# A minibinder on the sheet surface of a Micromonospora glyoxalase

The binder covers a broad surface of β-strands on a glyoxalase from Micromonospora, where aromatic and aliphatic side chains lie among charged ones and loops form the rim. The starting design is a helical protein of 71 residues whose long first helix runs across these strands.

Target sequence (possibly one domain of the protein): MSRSTTPITWFEIGTDRPEEAEKFYGELFGWTFEEQGSANGGSYRVTGAGGDTGIGGAIRGTDGTSPTYTVFYAEVADVAETCRRAEAAGGRVLVPARTTPSGLTSAHLLDSTGNRLGIFTPPPQQS

Starting binder: NEDEEAKFLKDMLRALFRAVIHRMAKRGKSSFTERDIDDMVDAEFAEAYGVSPEEYEEIRKEMKEEFRASQ

A model of the two together, with the target as the first chain:
């Protein structure tokens, strides 16, 4: 491939009214949700949104002390280089690039207009 | 404000874990294990997100439980 891809692989919608949000997206888009537990007393409702070939995401119930949000996570080839390009383009690096022992590299950014996003390179596959 | 930023960053740490876990589950056969979850976020990494040691341990435990449920 002469061109890298930068797929969005996850999204998260944070709200203090997760039941209402689930109804909204369920009625509007036909999304179905499976609830997963939450240690913080909120909820985490997972959806496959686009099926096996689409991205998945979740509605996260918050405690109401945080603003509502929608964020996405993009898989990139080179997190450190992407961070440099983001700053050159008017964004900011909120959490610097870091590679863990598993091989996961990640960072969090602020785009040039103030929206937050995550970027990562997943750990290498086995075999 | 700073309190809202710090709380948002904590939420983003959880979302990062979930994005990676979901991505690895879509691969099918995977070298990703519970040890990788332990290694995805260490204390220095968590500090950059403003996460206390107690919150760090809670998040790790939570993500391991979600990982097990996804198997």
């Amino acid at each position: 491939m002469s061109r890298s891809t930068t797929p969005i692989t996850w999204f998260e919608i944070g709200t203090d009214r997760p039941e209402e949000a689930e109804k909204f997206y369920g009625e509007l888009f036909g999304w179905t949700f499976e609830e997963q537990g939450s240690a913080n007393g909120g909820s985490y409702r997972v959806t496959g949104a686009g099926g096996d070939t689409g991205i998945g995401g979740a509605i996260r119930g918050t405690d109401g002390t945080s603003p509502t949000y929608t964020v996405f996570y993009a898989e990139v080839a080179d997190v450190a280089e992407t961070c440099r390009r983001a700053e050159a383009a008017g964004g900011r690096v909120l959490v610097p690039a870091r590679t863990t022992p598993s091989g996961l590299t990640s960072a969090h950014l602020l785009d040039s207009t103030g929206n937050r996003l995550g970027i990562f390179t997943p750990p290498p596959q086995q075999s | 404000n700073e309190d809202e930023e710090a709380k948002f960053l904590k939420d983003m740490l959880r979302a990062l874990f979930r994005a990676v876990i979901h991505r690895m589950a879509k691969r099918g056969k995977s070298s990703f294990t519970e040890r990788d979850i332990d290694d995805m976020v260490d204390a220095e990494f968590a500090e950059a997100y403003g996460v206390s040691p107690e919150e760090y341990e809670e998040i790790r435990k939570e993500m391991k439980e979600e990982f097990r449920a996804s198997q």

All structures and outcomes here express a computer model's view of the interface, and none comes from an experiment. Each step makes substitutions in the binder and is compared with the best design so far.

## Helix 1 and the patch around target Arg98

Step 1, p.Phe8Asp/p.Arg27Leu, alters both ends of helix 1. Phe8 rests on target Tyr69, Val71 and Arg116, while Arg27 meets target Pro122 and Gln125 and hydrogen-bonds to the Pro123 backbone. The pair is predicted to be deleterious, and the binder can no longer be placed reliably. Putting a carboxylate against a largely nonpolar patch may be costly, as may losing the hydrogen bond.

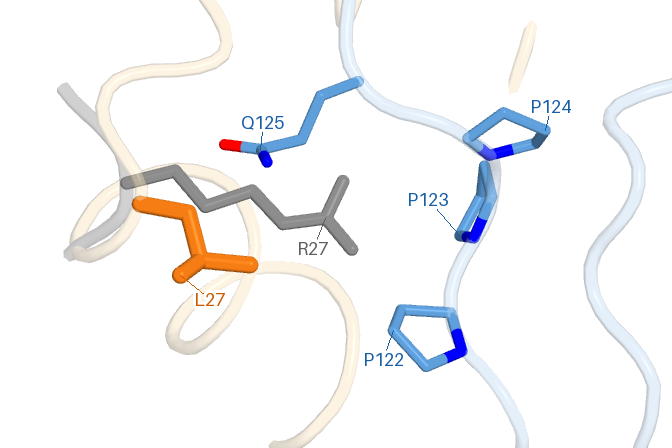
The p.Arg27Leu site overlaid on the earlier pose, with the old side chain in gray, the new one in orange and target Pro122 to Gln125 in blue. Only one of the repeated predictions is pictured each time, with dashes for its possible hydrogen bonds; the text follows the consensus of the predictions, so the two can differ.

In step 2, p.Phe45Leu replaces a helix 3 ring that lies against target Arg98. The change is predicted to stabilize the complex and is carried forward. Leu45 touches target Thr100 as well as Arg98, and binder Asp42 also gains contact with Thr100. A smaller, branched side chain probably lets this region settle closer.

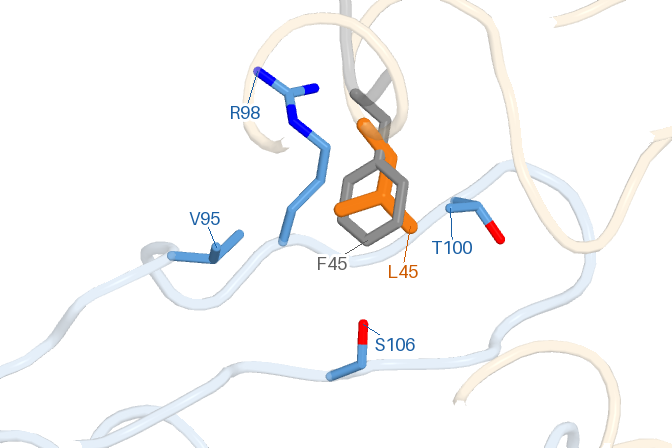
The p.Phe45Leu site with target Val95, Arg98, Thr100 and Ser106.

Step 3 introduces p.Phe8Trp/p.Leu16Tyr into helix 1, where Phe8 now contacts target Tyr69 and Arg116, and Leu16 contacts target Tyr73 and Ser106. The result is predicted to be strongly deleterious, with no dependable binding arrangement. Both replacements are larger, and either could crowd the helix against the sheet.

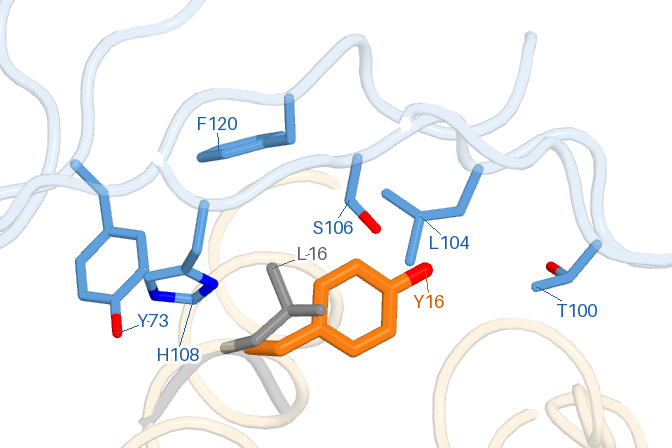
An overlay of p.Leu16Tyr on the earlier pose, near target Tyr73, Ser106 and Phe120.

Step 4, p.Asp11Ala, removes a helix 1 carboxylate that forms a salt bridge with target Arg60. This is predicted to destabilize the complex greatly, leaving its geometry uncertain. In this sequence context, the charge pair may help hold the helix in position.

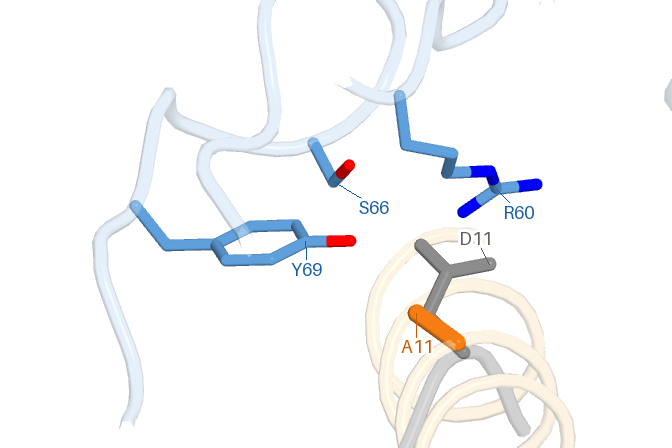
An overlay of p.Asp11Ala on the earlier pose, with target Arg60, Ser66 and Tyr69.

Binder Met24, late in helix 1, leans on target Pro123, and step 5 tests p.Met24Phe. A large destabilization is predicted, and no trustworthy placement emerges. A rigid ring may fit this loop less readily than flexible methionine.

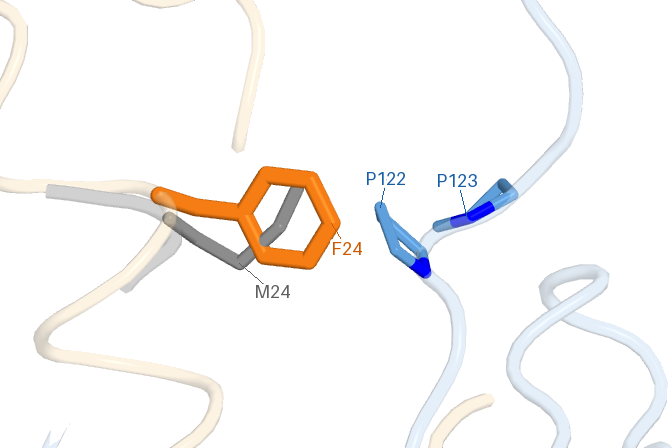
The p.Met24Phe site beside target Pro122 and Pro123.

Step 6 combines p.Glu4Tyr/p.Leu16Lys/p.Arg27Asn along helix 1. Glu4 touches target Pro67, Leu16 sits on target Tyr73 and Ser106, and Arg27 reaches target Gln125 and the Pro123 backbone. Together they are predicted to be highly deleterious, and the new contacts cannot be assigned. Burying a lysine charge is a plausible cost, though the other substitutions may contribute.

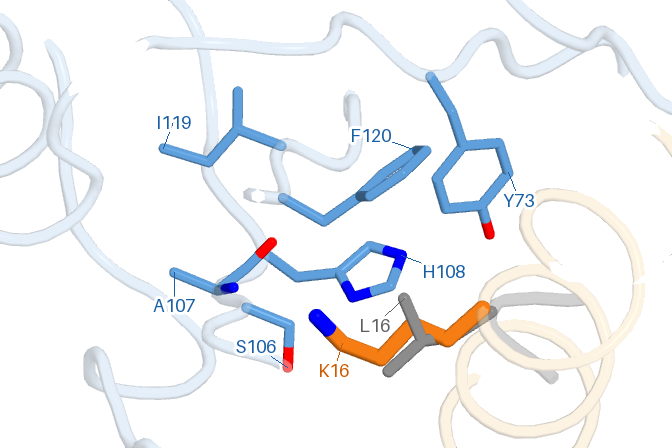
An overlay of p.Leu16Lys on the earlier pose, among target Tyr73, Ser106, His108 and Phe120.

## The flanking helices and the target's rim

Step 7 is p.Asp39Asn/p.Leu45Pro. Asp39, in helix 2, makes backbone-mediated hydrogen bonds with target Thr100 and Ser102, and Leu45 contacts target Arg98 and Thr100. The combination is predicted to destabilize the complex, with the binder's position in doubt. Proline lacks an amide hydrogen and could distort helix 3, but its effect is not separated from that of the asparagine.

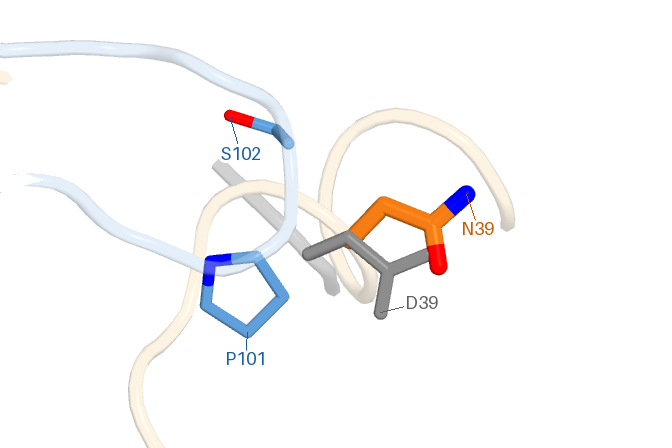
The p.Asp39Asn site next to target Pro101 and Ser102.

In step 8, p.Glu62Trp changes a helix 4 residue that touches target Ala39. The substitution is predicted to be severely deleterious and yields no reliable arrangement. That modest original contact does not explain so large an effect.

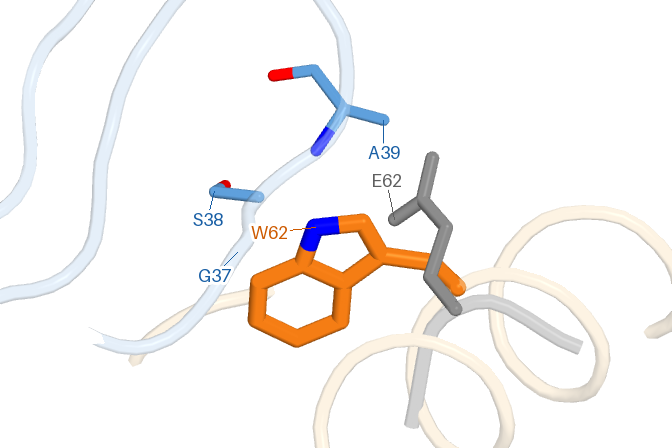
An overlay of p.Glu62Trp on the earlier pose, beside target Gly37, Ser38 and Ala39.

Step 9 makes three conservative changes, p.Glu4Asp/p.Leu16Met/p.Tyr49Phe. Glu4 lies on target Pro67 and Leu16 on target Tyr73 and Ser106, while Tyr49 in helix 3 contacts target Val95 and His108 and hydrogen-bonds to the latter. The set is predicted to destabilize the complex markedly, and docking becomes uncertain. Phenylalanine lacks the hydroxyl that probably bonds to His108, which is one possible cause.

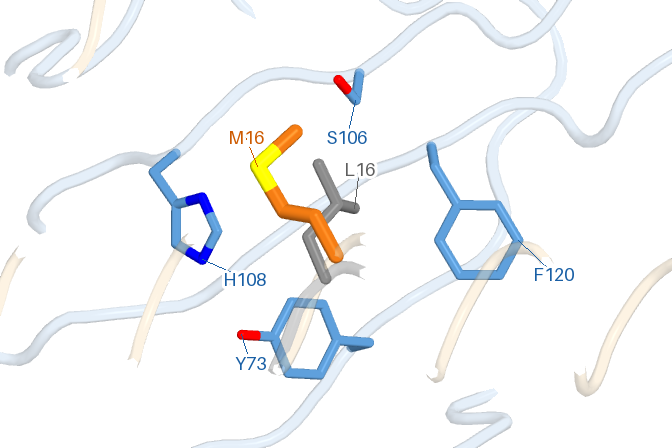
An overlay of p.Leu16Met on the earlier pose, with target Tyr73, Ser106, His108 and Phe120.

Step 10 pairs p.Asp42Gly/p.Glu62Arg. Asp42, in the loop before helix 3, rests against target Thr100 and Pro101, and Glu62 meets target Ala39. The prediction is strongly deleterious, without a credible binding mode. Glycine may loosen the loop, and the charge reversal may disturb helix 4.

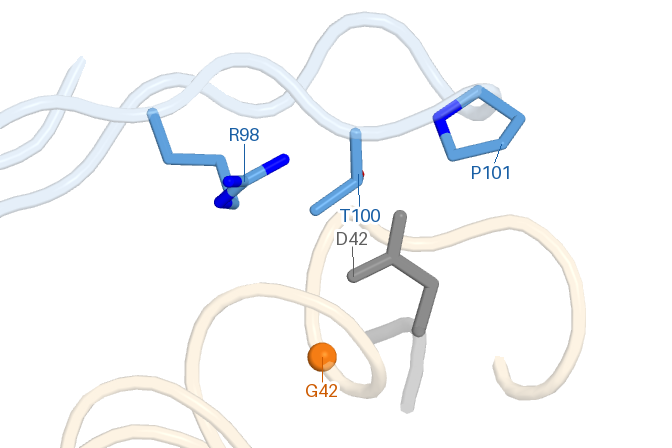
An overlay of p.Asp42Gly on the earlier pose, near target Arg98, Thr100 and Pro101.

## The central strands and their bordering loops

Step 11 applies p.Lys7Tyr/p.Ala19Ile/p.His22Tyr to helix 1. Lys7 touches and hydrogen-bonds to target Thr65, Ala19 faces target Trp10 and Tyr73, and His22 contacts target Trp10 and Val46. These substitutions are predicted to be very deleterious, leaving the interface unresolved. The space by the two aromatic rings may be too tight for isoleucine, and the tyrosine at position 22 adds bulk nearby.

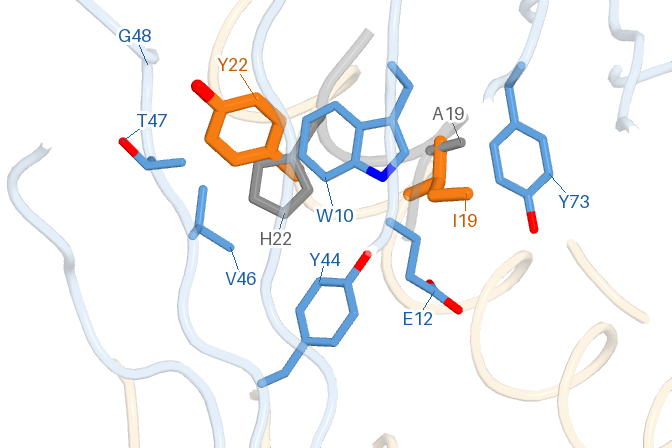
The p.His22Tyr and p.Ala19Ile sites with target Trp10, Tyr44, Val46 and Tyr73.

Binder Ala48, in helix 3, only grazes target Val95, and step 12 tests p.Ala48Lys. The complex is predicted to be greatly destabilized, with no dependable placement. Repulsion from nearby target Arg98 is conceivable, but the original contact offers little explanation.

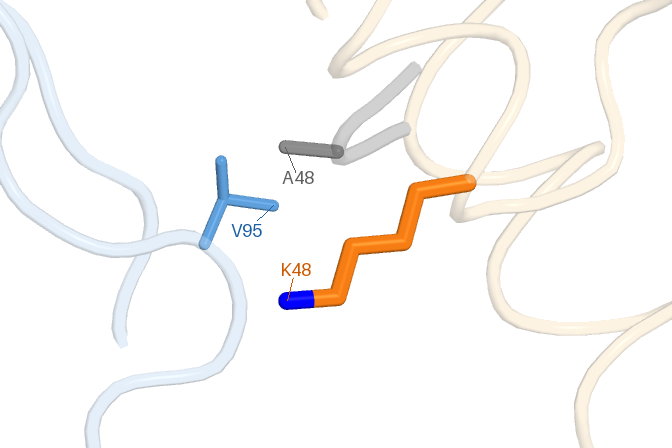
An overlay of p.Ala48Lys on the earlier pose, beside target Val95.

Step 13 takes p.Lys7Tyr alone, replacing the lysine that bonds to and lies against target Thr65. It is predicted to be neutral and is not retained. Tyr7 hydrogen-bonds to target Asp63, Thr65 and the Ser66 backbone, and lies along Thr65 and Ser66. Binder Phe8 gains contact with target Pro67, while binder Arg23 loses its close contact with target Glu75. Extra bonds at an exposed rim may do little more than replace bonds to water. This result also points to the other two substitutions as the likelier problem in step 11.

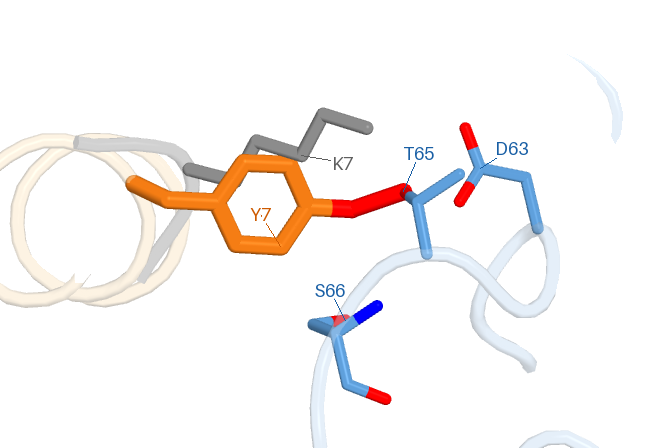
The p.Lys7Tyr site with target Asp63, Thr65 and Ser66.

Step 14, p.Leu16Met/p.Asp39Leu, changes the leucine on target Tyr73 and Ser106 and the aspartate bonded to target Thr100 and Ser102. A strongly deleterious effect is predicted, and the binder's orientation is uncertain. Methionine may fill the central site less well, or leucine may suit the polar loop poorly.

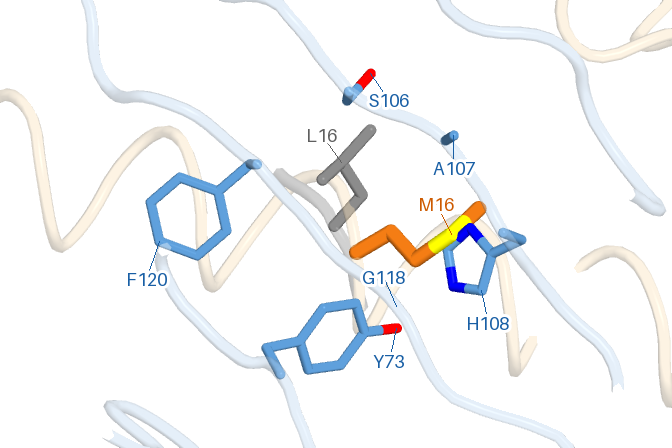
An overlay of p.Leu16Met on the earlier pose, among target Tyr73, Ser106, Gly118 and Phe120.

In step 15, p.Glu4Asp/p.Leu45Asp alters the residues touching target Pro67 and target Arg98 and Thr100, respectively. This pair is predicted to destabilize the complex severely, and no reliable contacts remain to be read. Although aspartate could in principle pair with Arg98, position 45 seems to need nonpolar surface. The change at position 4 may share the cost.

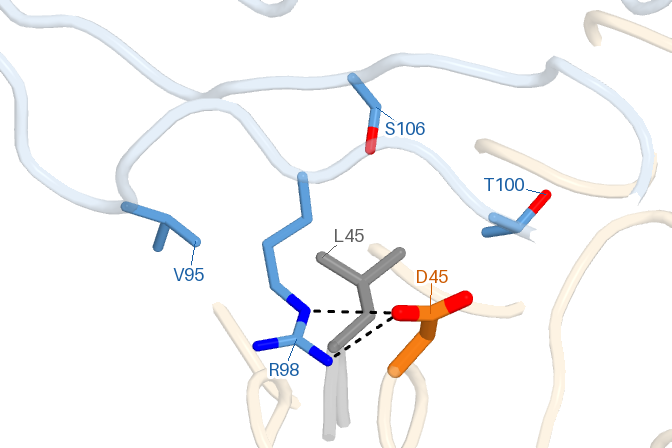
The p.Leu45Asp site with target Val95, Arg98, Thr100 and Ser106.

## The target-facing side of helix 1

Step 16 is p.Lys7Ala/p.Phe8Leu, in which Lys7 starts out bonded to target Thr65 and Phe8 rests on target Tyr69 and Arg116. The pair is predicted to be strongly beneficial, and both substitutions are carried forward. Ala7 touches target Ser66, Leu8 nestles against target Ser66, Pro67 and Tyr69, and binder Met12 recovers a backbone hydrogen bond with target Tyr73. Smaller nonpolar side chains may let the helix sit closer, although neither substitution is tested alone.

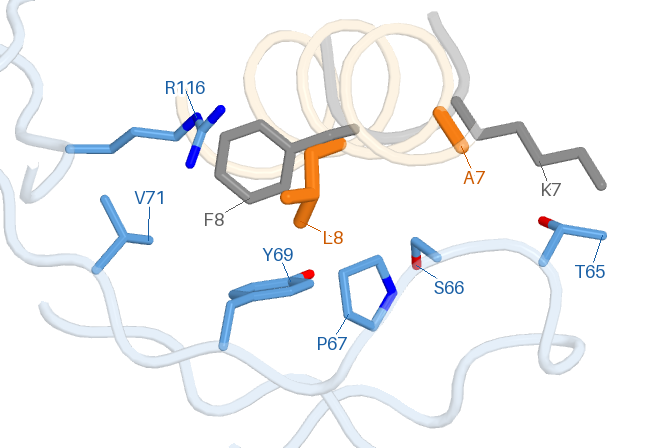
The p.Phe8Leu and p.Lys7Ala sites with target Thr65, Ser66, Pro67, Tyr69 and Arg116.

Step 17 introduces p.Asp11Ala/p.Arg23Val/p.Gly28Asn. Asp11 now pairs with target Arg60, hydrogen-bonds to target Ser66 and touches target Tyr69. Arg23 forms a salt bridge with target Glu75 and lies on target Phe120 and Pro122, while Gly28, in the following loop, has no consistent partner. The combination is predicted to stabilize the complex and is kept.

Ala11 retains the Tyr69 contact, Val23 meets target Thr9 and Phe120, and Asn28 just brushes target Gln125. Binder Leu9, Arg18 and His22 gain contacts with target Leu94, Arg60 and Gln36, respectively. Binder Met24 and Arg27 let go of target Pro123, and Arg27 also leaves Gln125. The same p.Asp11Ala is predicted to be very costly in step 4, so the other substitutions, here or in step 16, presumably seat the helix in a way that makes its salt bridge dispensable.

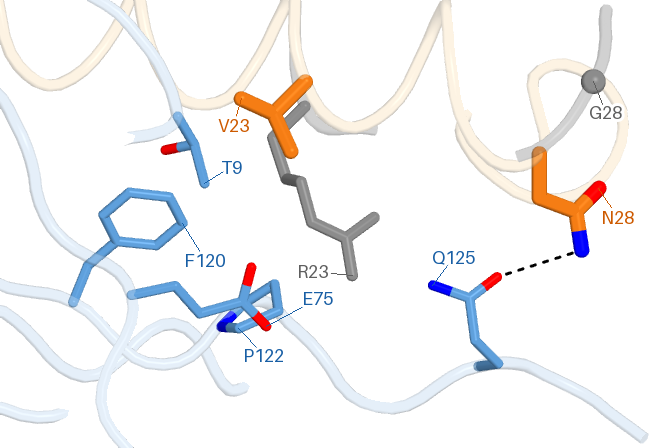
The p.Arg23Val and p.Gly28Asn sites with target Thr9, Glu75, Phe120, Pro122 and Gln125.

Step 18 tests p.Glu4Ala/p.Ala15Ser/p.Ala48Met, at residues that touch target Pro67, Tyr73 and Arg98, respectively. The outcome is predicted to be highly deleterious, with no secure placement. A hydroxyl may be poorly accommodated against Tyr73, or methionine may crowd helix 3, but the effects cannot be separated.

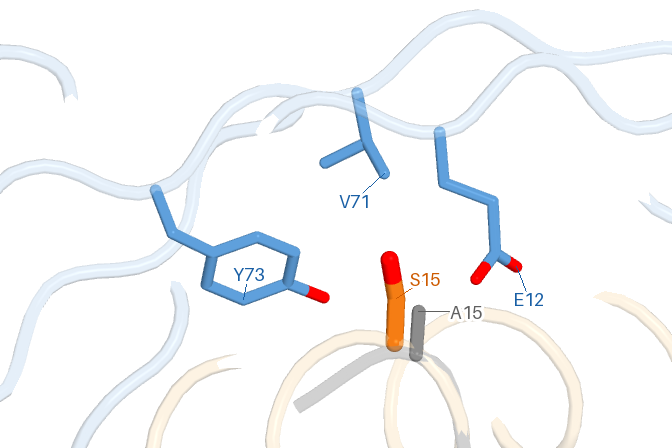
An overlay of p.Ala15Ser on the earlier pose, with target Glu12, Val71 and Tyr73.

## The interface as a whole

The best design is that of step 17, carrying p.Lys7Ala/p.Phe8Leu/p.Asp11Ala/p.Arg23Val/p.Gly28Asn/p.Phe45Leu. It is predicted to be far better than the starting design, and its interface is modelled with confidence.

Final binder: NEDEEAALLKAMLRALFRAVIHVMAKRNKSSFTERDIDDMVDAELAEAYGVSPEEYEEIRKEMKEEFRASQ

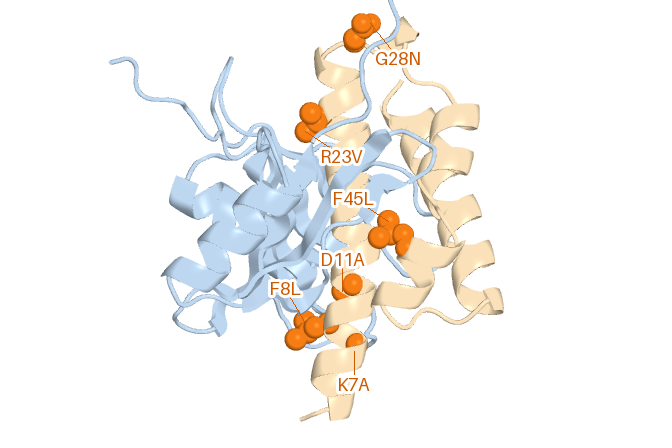
The final complex, with the target in pale blue, the binder in pale orange and side chains that differ from the start as orange spheres.

The predictions favor a compact, nonpolar face on helix 1. Binder Ala7, Leu8, Ala11 and Met12 cover the region around target Ser66, Pro67, Tyr69 and Val71. Binder Ala15, Leu16 and Ala19 surround target Tyr73, and binder Val20 and Val23 meet target Phe120. On helix 3, leucine is favored over phenylalanine at position 45, against target Arg98 and Thr100.

Polar contacts border this core, with binder Arg18 paired to target Glu12, binder Arg27 to target Glu75, and binder Tyr49 bonded to target His108. Their individual worth is untested, and the value of a salt bridge to target Arg60 depends on context. Every variant that alters binder Glu4, Leu16 or Asp39 fares worse in the predictions, though always alongside other changes.

The clearest substitutions to avoid are phenylalanine at binder position 24, lysine at 48 and tryptophan at 62, each predicted to be strongly deleterious alone. More tentatively, the predictions disfavor added bulk or charge at positions 8 and 16, added bulk at 19, and proline or aspartate at 45.